# A minibinder on the surface of a reprolysin-like protein

A tyrosine sits on a loop of the target, a reprolysin-like protein of metallopeptidase family M12B. With a second tyrosine and a tryptophan, it forms an aromatic patch bordered by positive charges. All structures here are computed rather than measured, so read every effect on binding as a prediction.

Target: MITKYDPKIYPLKLYVAVGDDQWGKIYRKFTQHNHDPIDIYKDEIKGCDGMTILVREKSTNNLGVLIWLSNDGIGVKTIAHESAHFVCNVFDYCDIAMGYQNGQDEHFAYLLGWCVECVMDSVTKYLKNNNYED

Starting minibinder, 91 residues: GEVLIKKKENGFDAELVKTGDKYTFTVIYPKPDEESLEAALDLMINLMFDVNNDPGAPEELKELAKRIIKELSLGKNVEIDKENRIVTLRM

The two are predicted to dock like this:
């Protein structure tokens, strides 16, 4: 299952795919940012708990960032790691500066928190759809 | 023709056949609805993704799997028979 989230004030959408079996949907729904087919194969993701990549949604031509989590990658550490990459991709695309002091990181912290909430929403839906009781 | 891949999974029946220098990849899906059809297309890609990353598979089969994934991503040579619930890719 791939879920779309809109950060509203930023021009990149967030897409979250949870599970080892999502790559078929990823290949069908997205291209690389330059419209070429996705060319990431299992030997490149072997041992990865998650991945964050810049993509283009075929149906809308929207540019966005895809976060993929493997079944083994569902966890706080991986979610935080990939969410930080999402924020960095957004800031890089928008040419947004940040710093470390005097509140210069607040926009990073806010968007990171939002991204983590979205990823957790997708994880919750994934676990319910696979008969995991919580 | 030579059967390269044959798999039945969750009501789906998938087969990749080589006949001469041509390949036919078919999936029969279990229900006459769009969800089952989309799952068939996803299964075709996922099967080739697994073949490409199988250390025991011949290199020529791994390269064929990459070609099939690209064709399925483009969708141009994919035929869908909704009446018989069959998806066919010919290369």
């Amino acid at each position: 299952m791939i879920t779309k989230y809109d950060p509203k004030i930023y021009p990149l959408k967030l897409y979250v795919a949870v599970g080892d079996d999502q790559w078929g949907k990823i290949y069908r729904k997205f291209t690389q940012h330059n419209h070429d087919p996705i060319d990431i194969y299992k030997d490149e993701i072997k041992g990865c708990d998650g991945m964050t990549i810049l993509v283009r949604e075929k149906s809308t031509n929207n540019l966005g960032v895809l976060i993929w989590l493997s079944n083994d990658g569902i966890g706080v550490k991986t979610i935080a790691h990939e969410s930080a990459h999402f924020v960095c991709n957004v800031f890089d695309y928008c040419d947004i500066a940040m710093g470390y002091q005097n509140g210069q990181d607040e926009h990073f912290a806010y968007l990171l928190g939002w991204c983590v909430e979205c990823v957790m929403d997708s994880v919750t839906k994934y676990l319910k759809n696979n008969n995991y009781e919580d | 023709g030579e059967v390269l891949i044959k798999k039945k999974e969750n009501g789906f029946d998938a087969e990749l056949v080589k006949t001469g220098d041509k390949y036919t990849f078919t999936v029969i899906y279990p229900k006459p609805d769009e969800e089952s059809l989309e799952a068939a297309l996803d299964l075709m890609i996922n099967l080739m993704f697994d073949v490409n990353n199988d250390p025991g598979a011949p290199e020529e089969l791994k390269e064929l799997a990459k070609r099939i994934i690209k064709e399925l991503s483009l969708g141009k040579n994919v035929e869908i028979d909704k009446e018989n619930r069959i998806v066919t890719l010919r290369m």

The loop tyrosine is Tyr41, and its companions are Tyr27 and Trp23. The binder meets them with Ile45 and Phe49 from its first helix and Lys66 and Ile69 from its second. At the border, binder Asp42 and Asp50 form salt bridges. Each round changes the binder and compares it with the reference, the best design so far.

## The charged border and a binder loop

Round 1 puts asparagine in place of Glu38 and alanine in place of Asp42. This variant's predicted hold on the target is weaker than the starting design's, and it is set aside. Glu38 only grazes target Arg28, whereas Asp42 forms salt bridges with target Lys25 and Arg28. Losing those bridges is a plausible cause, but the changes come together and the variant cannot be placed reliably.

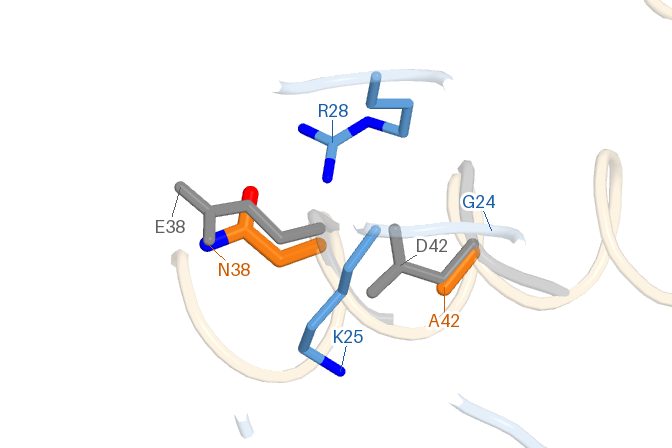
Asn38 and Ala42 (orange) overlaid on the earlier pose, with the old side chains in gray and target Gly24, Lys25 and Arg28 in blue. Here and below, any dashes link polar atoms that lie close in one sampled model; the text follows the consensus of the predictions, so the two can differ.

Round 2 tries glutamate in place of Asn53. Predicted binding is greatly improved, and this becomes the reference. Asparagine hydrogen-bonds to the backbone of target Lys42 and Asp43; glutamate instead pairs with the charge of Lys42 while still resting against it. That attraction probably helps, as may new hydrogen bonds from binder Ser73 to target Tyr27 and Lys58.

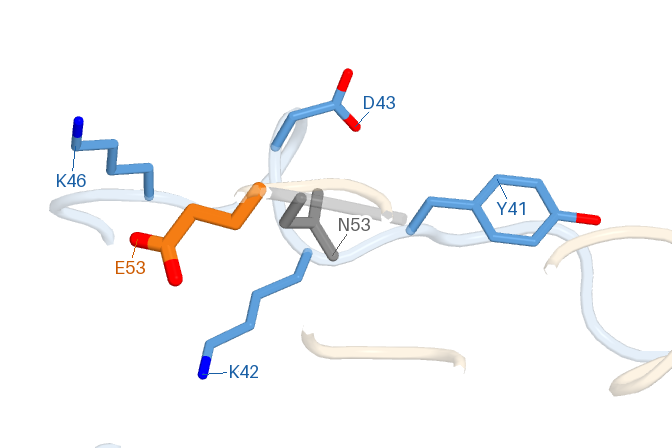
Glutamate in place of Asn53, with target Tyr41, Lys42, Asp43 and Lys46.

Round 3 brings valine in place of Lys76 and aspartate in place of Asn77. With both, affinity is expected to rise, and the pair is carried forward. Neither loop position touches the target steadily, before or after. Binder Ser73 now leans on target Tyr27, but the contacts do not clearly explain the gain.

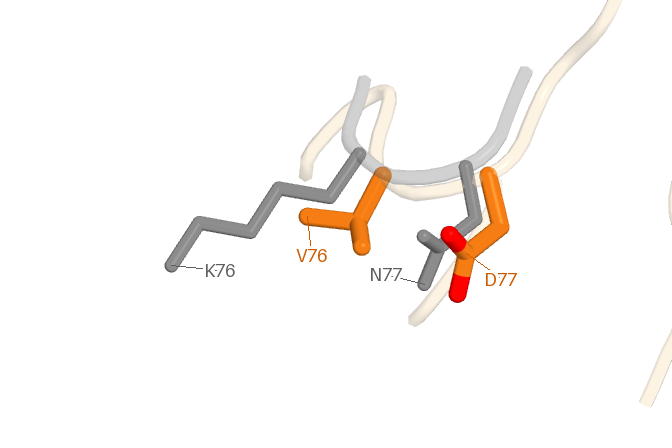
Val76 and Asp77 on the binder, with no target residue close enough to draw.

Round 4 puts phenylalanine in place of Asp42. After this change, the binder is predicted to bind far more loosely, so aspartate stays. No dependable bound arrangement emerges. A neutral ring cannot replace the salt bridges to target Lys25 and Arg28, and its bulk may also crowd them.

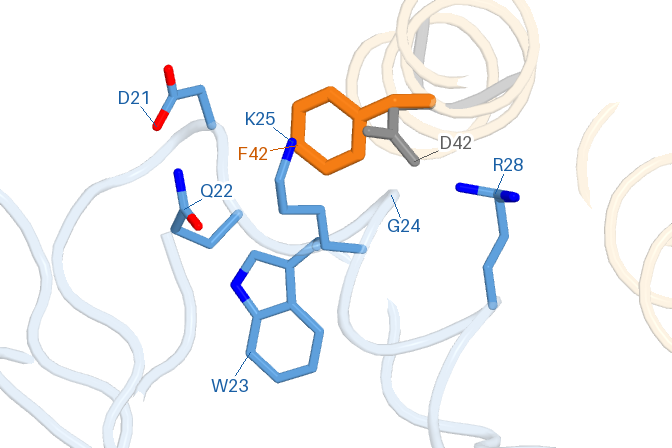
Phenylalanine in place of Asp42, overlaid on the earlier pose near target Gly24, Lys25 and Arg28.

Round 5 combines phenylalanine in place of Glu38 with methionine in place of Lys66. The modeled association is much weaker than in the reference, and neither is kept. In the current reference, Glu38 forms a salt bridge with target Arg28, and Lys66 lies against target Tyr41. The variant's position is uncertain, and disturbing either contact could be responsible.

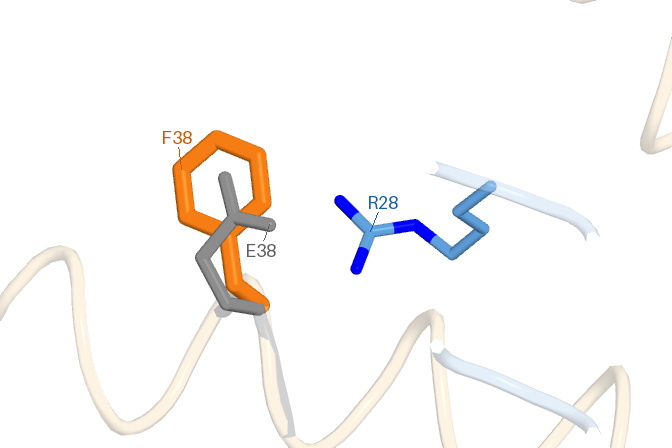
Phenylalanine in place of Glu38, overlaid on the earlier pose beside target Arg28.

## The first helix across the aromatic patch

Round 6 tries isoleucine in place of Phe49 and leucine in place of Asn52. Computed binding is severely impaired, and the reference stands. Phe49 reaches target Trp23, Tyr27, Tyr41, Lys42 and Ile45, while isoleucine retains only Trp23 and Tyr27. Position 52 touches target Tyr41 either way, but binder Asp50 loses its bridge to target Lys42. Isoleucine branches close to the backbone and may be the wrong shape for this patch.

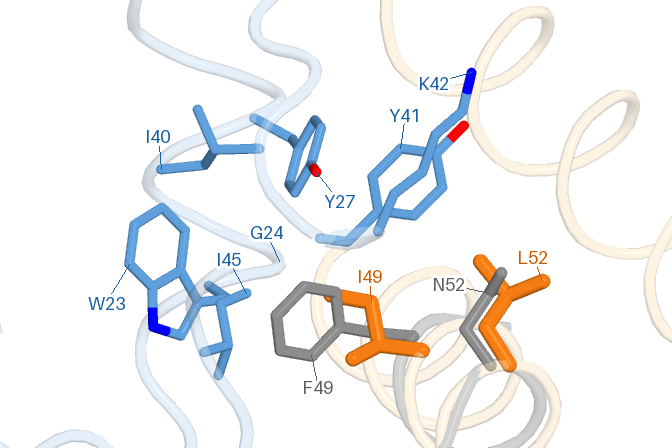
Binder Ile49 and Leu52, with target Trp23, Tyr27, Tyr41 and Lys42.

Round 7 puts glutamate in place of Asp42 and tyrosine in place of Ile45. Should the binder carry these, its predicted affinity falls, so both are dropped. Tyrosine keeps isoleucine's contacts with target Gly24, Tyr27 and Arg28, but the longer acid bridges only to target Lys25. Hydrogen bonds to target Asp21 and Lys58 also disappear, suggesting that the larger side chains shift the fit.

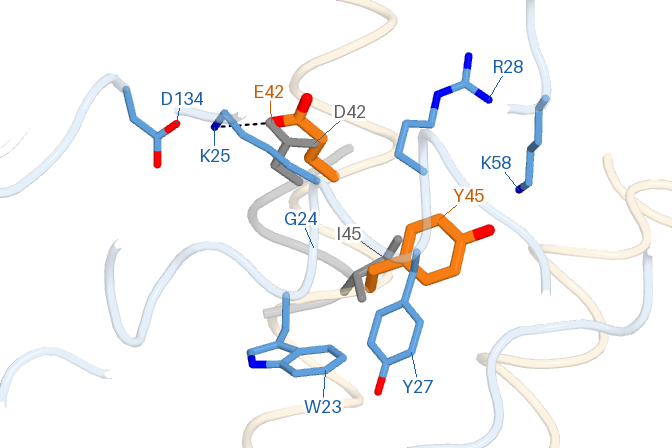
Binder Glu42 and Tyr45, with target Gly24, Lys25, Tyr27 and Arg28.

## Around the target's two tyrosines

Round 8 tests serine in place of Lys66. The binder is then expected to bind much more loosely, and lysine is retained. Lysine's long chain lies against target Tyr41, which serine is probably too short to reach. The variant has no trustworthy placement to confirm this.

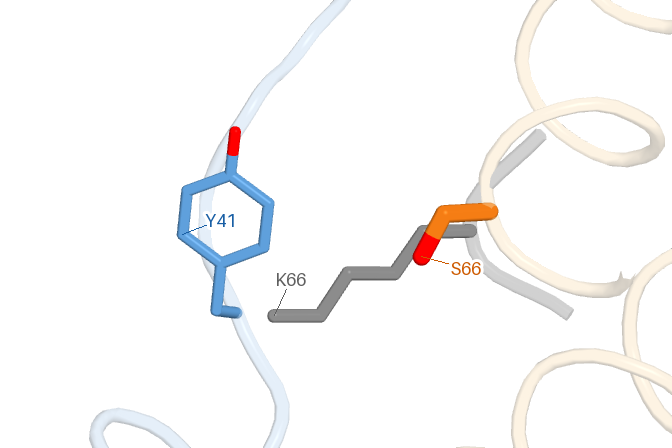
Serine in place of Lys66, beside target Tyr41.

Round 9 pairs serine in place of Asn52 with alanine in place of Ile69. The predicted grip is far weaker than that of the reference, which stays. Both original residues touch target Tyr41, and Ile69 also meets target Tyr27. Shrinking them may leave the rings poorly covered, although the variant's own contacts are unresolved.

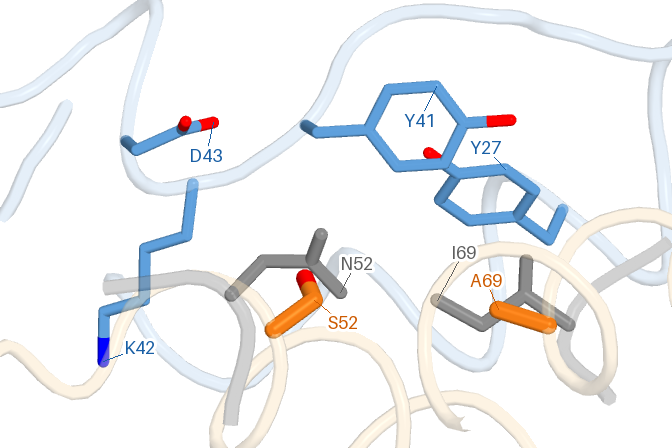
Binder Ser52 and Ala69 overlaid on the earlier pose, with target Tyr27 and Tyr41.

Round 10 brings glutamine in place of Glu38 and valine in place of Ser73. Modeled binding is badly impaired, and the pair is discarded. Glutamine lacks the charge to pair with target Arg28. Ser73 rests on target Tyr27 and hydrogen-bonds through its backbone to target Lys58, in a space valine might crowd. With no reliable complex, neither change can be singled out.

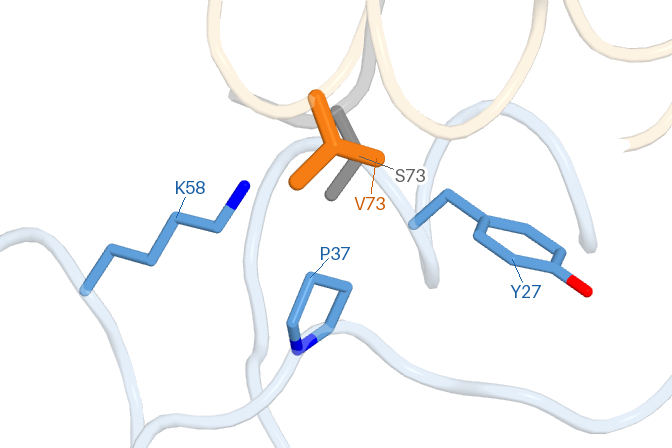
Valine in place of Ser73, overlaid on the earlier pose near target Tyr27, Pro37 and Lys58.

Round 11 puts isoleucine in place of Asn52 and alanine in place of Glu53. With these, affinity is predicted to fall sharply, so neither is adopted. Isoleucine keeps the contact with target Tyr41 and adds target Asp43. Glu53, whose salt bridge in this reference goes to target Lys46, gives way to a methyl group that touches only target Lys42. Together with round 2, this suggests that an acid matters here.

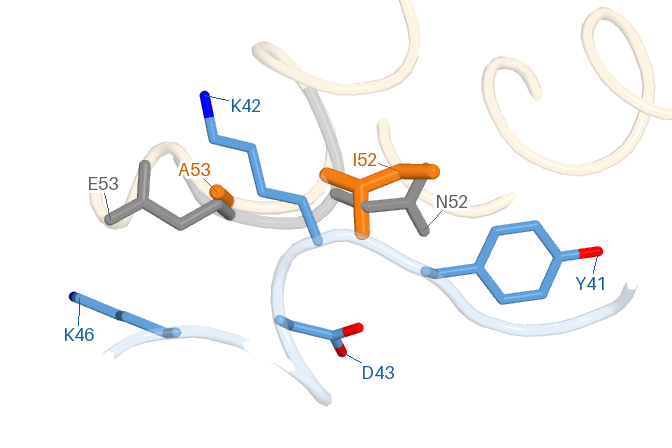
Binder Ile52 and Ala53, with target Tyr41, Lys42, Asp43 and Lys46.

Round 12 tries threonine in place of Ile69. Afterward, the binder is computed to hold far more loosely, and the reference is unchanged. No convincing docked position remains. Threonine is smaller and more polar, so it probably covers target Tyr27 and Tyr41 less well than isoleucine does.

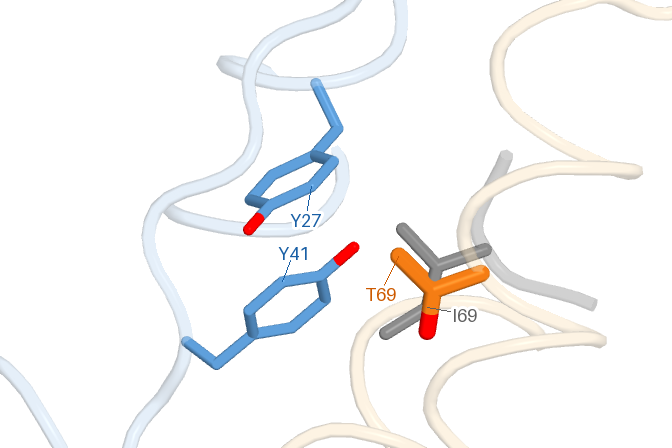
Threonine in place of Ile69, with target Tyr27 and Tyr41.

## The patch center and its neighboring lysines

Round 13 combines methionine in place of Phe49 with tyrosine in place of Asp50. This variant's predicted attachment is much weaker than the reference's, and it goes no further. Methionine preserves phenylalanine's contacts except target Ile45. Tyrosine lies against target Lys42 but cannot form aspartate's salt bridge. The lost charge is a reasonable suspect, though it is not tested alone.

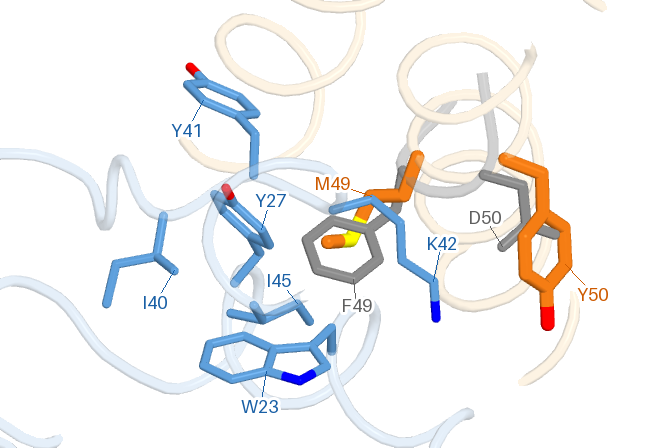
Binder Met49 and Tyr50, with target Trp23, Tyr27, Tyr41, Lys42 and Ile45.

Round 14 puts leucine in place of Phe49 and aspartate in place of Glu53. Predicted binding is improved, and both enter the reference. Leucine gives up target Trp23 and Ile45 but keeps Tyr27, Tyr41 and Lys42, while aspartate preserves the bridge to target Lys46. Binder Asp42 gains contact with target Gly24, yet some packing on the tyrosines is lost elsewhere. The contacts leave the gain unexplained, but position 49 evidently does not need a ring.

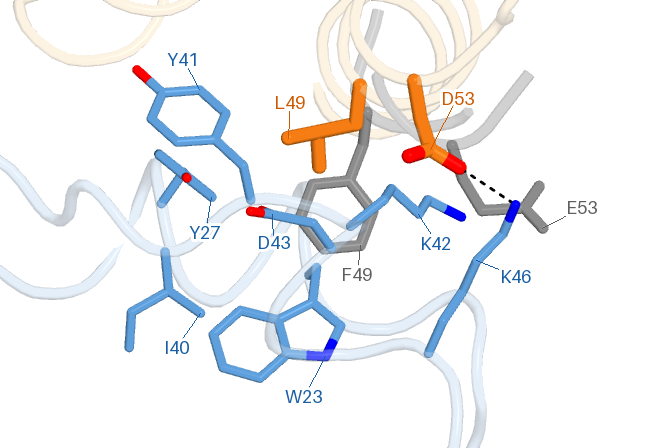
Binder Leu49 and Asp53, with target Tyr27, Tyr41, Lys42 and Lys46.

Round 15 tries glutamate in place of Leu49 and alanine in place of Lys66. Should the binder carry both, its expected affinity drops steeply, so they are left behind. How this variant would sit is unclear. Burying a charge against the target's tyrosines is probably costly, and alanine is unlikely to reach target Tyr41 as lysine does.

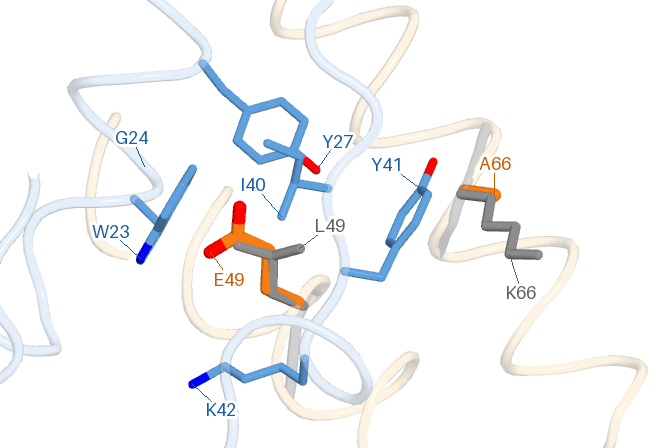
Binder Glu49 and Ala66 overlaid on the earlier pose, with target Tyr27, Tyr41 and Lys42.

## Where both helices meet the tyrosines

Round 16 tests arginine in place of Lys66. After the swap, the binder is predicted to bind more loosely, and lysine stays. Arginine keeps the positive charge and the contact with target Tyr41, and binder Asn52 and Ile69 even regain contact with that ring. The contacts do not account for this decline.

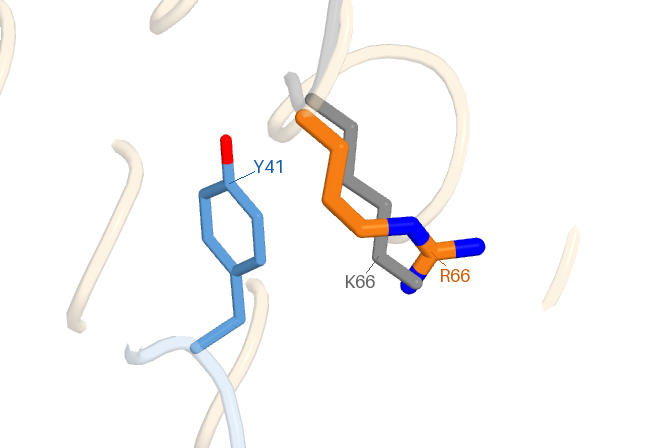
Arginine in place of Lys66, beside target Tyr41.

Round 17 brings alanine in place of Ile45 and leucine in place of Ile69. The modeled hold is stronger than in the reference, which this variant replaces. Alanine keeps target Gly24 and Tyr27 but releases Arg28, which also loses its bridge to binder Glu38. Leucine reaches both target tyrosines, where isoleucine in the outgoing reference meets only Tyr27. The binder seems to settle differently: its Leu49 now touches target Trp23, its Lys70 meets target Pro37, and its Leu72 backbone hydrogen-bonds to target Lys58.

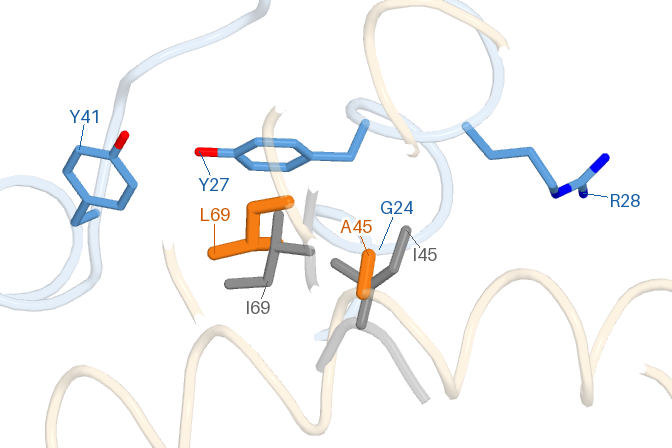
Binder Ala45 and Leu69, with target Gly24, Tyr27, Arg28 and Tyr41.

Round 18 puts proline in place of Leu69. Computed binding is heavily impaired, and leucine is kept. The variant finds no well-defined seat on the target. Proline lacks the backbone hydrogen that a helix needs, so it may distort the second helix as well as give up leucine's contacts with target Tyr27 and Tyr41.

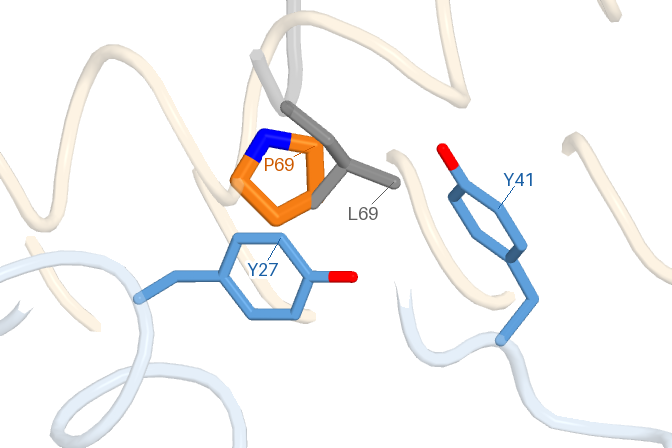
Proline in place of Leu69, overlaid on the earlier pose near target Tyr27 and Tyr41.

Round 19 puts isoleucine in place of Leu69. With it, predicted affinity falls a long way, and leucine again stays. Leucine spans target Tyr27 and Tyr41, whereas this variant cannot be placed with confidence. Since isoleucine is tolerated here alongside binder Ile45, positions 45 and 69 may depend on each other, perhaps through their shared contact with target Tyr27.

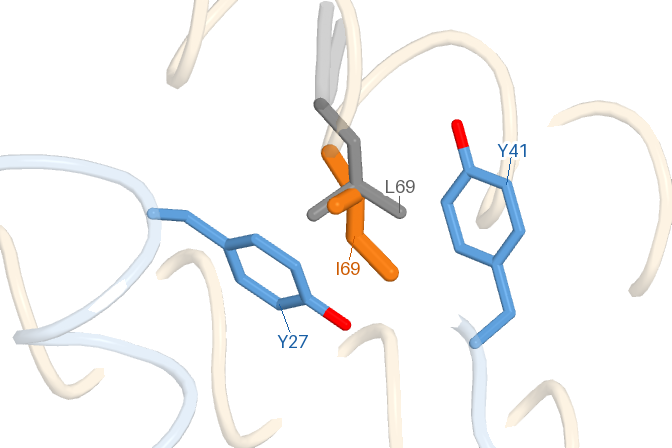
Isoleucine in place of Leu69, with target Tyr27 and Tyr41.

## The whole interface

The best design is that of round 17, predicted to bind far better than the start. It carries Ala45, Leu49, Asp53, Leu69, Val76 and Asp77.

Final sequence: GEVLIKKKENGFDAELVKTGDKYTFTVIYPKPDEESLEAALDLMANLMLDVNDDPGAPEELKELAKRILKELSLGVDVEIDKENRIVTLRM

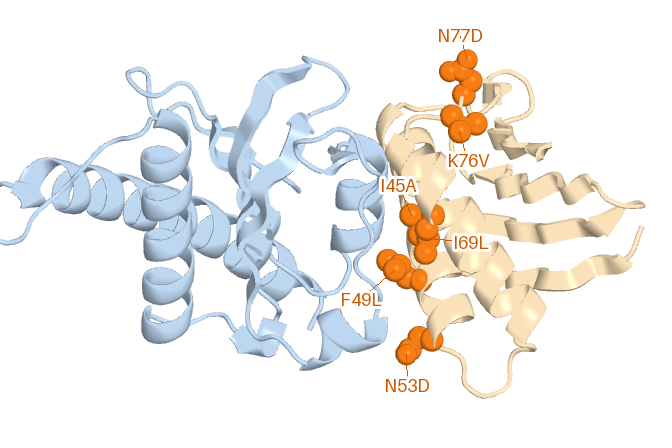
The final complex, with the target pale blue, the binder pale orange and side chains that differ from the start as orange spheres.

The predictions favor a well-fitted nonpolar center over target Trp23, Tyr27 and Tyr41. Leucines at binder positions 49 and 69 supply it, with alanine at 45 provided that 69 is leucine. Position 66 does best with lysine against target Tyr41.

Around this center, they favor acids facing the target's positive charges: binder Asp42 for Lys25 and Arg28, binder Asp50 for Lys42, and binder Asp53 for Lys46. Binder Asn46 adds hydrogen bonds to the target backbone at Asp21 and Gly24, and binder Ser73 does so at Phe30 and Ile38, with its neighbors covering target Pro37.

The predictions argue against removing or enlarging the acid at 42, shortening Lys66, and placing threonine or proline at 69. Paired changes also suggest, less firmly, avoiding neutral residues at 50 and 53 and isoleucine or a charge at 49. Throughout, matching shape and charge appears to count for more than adding bulk or contacts.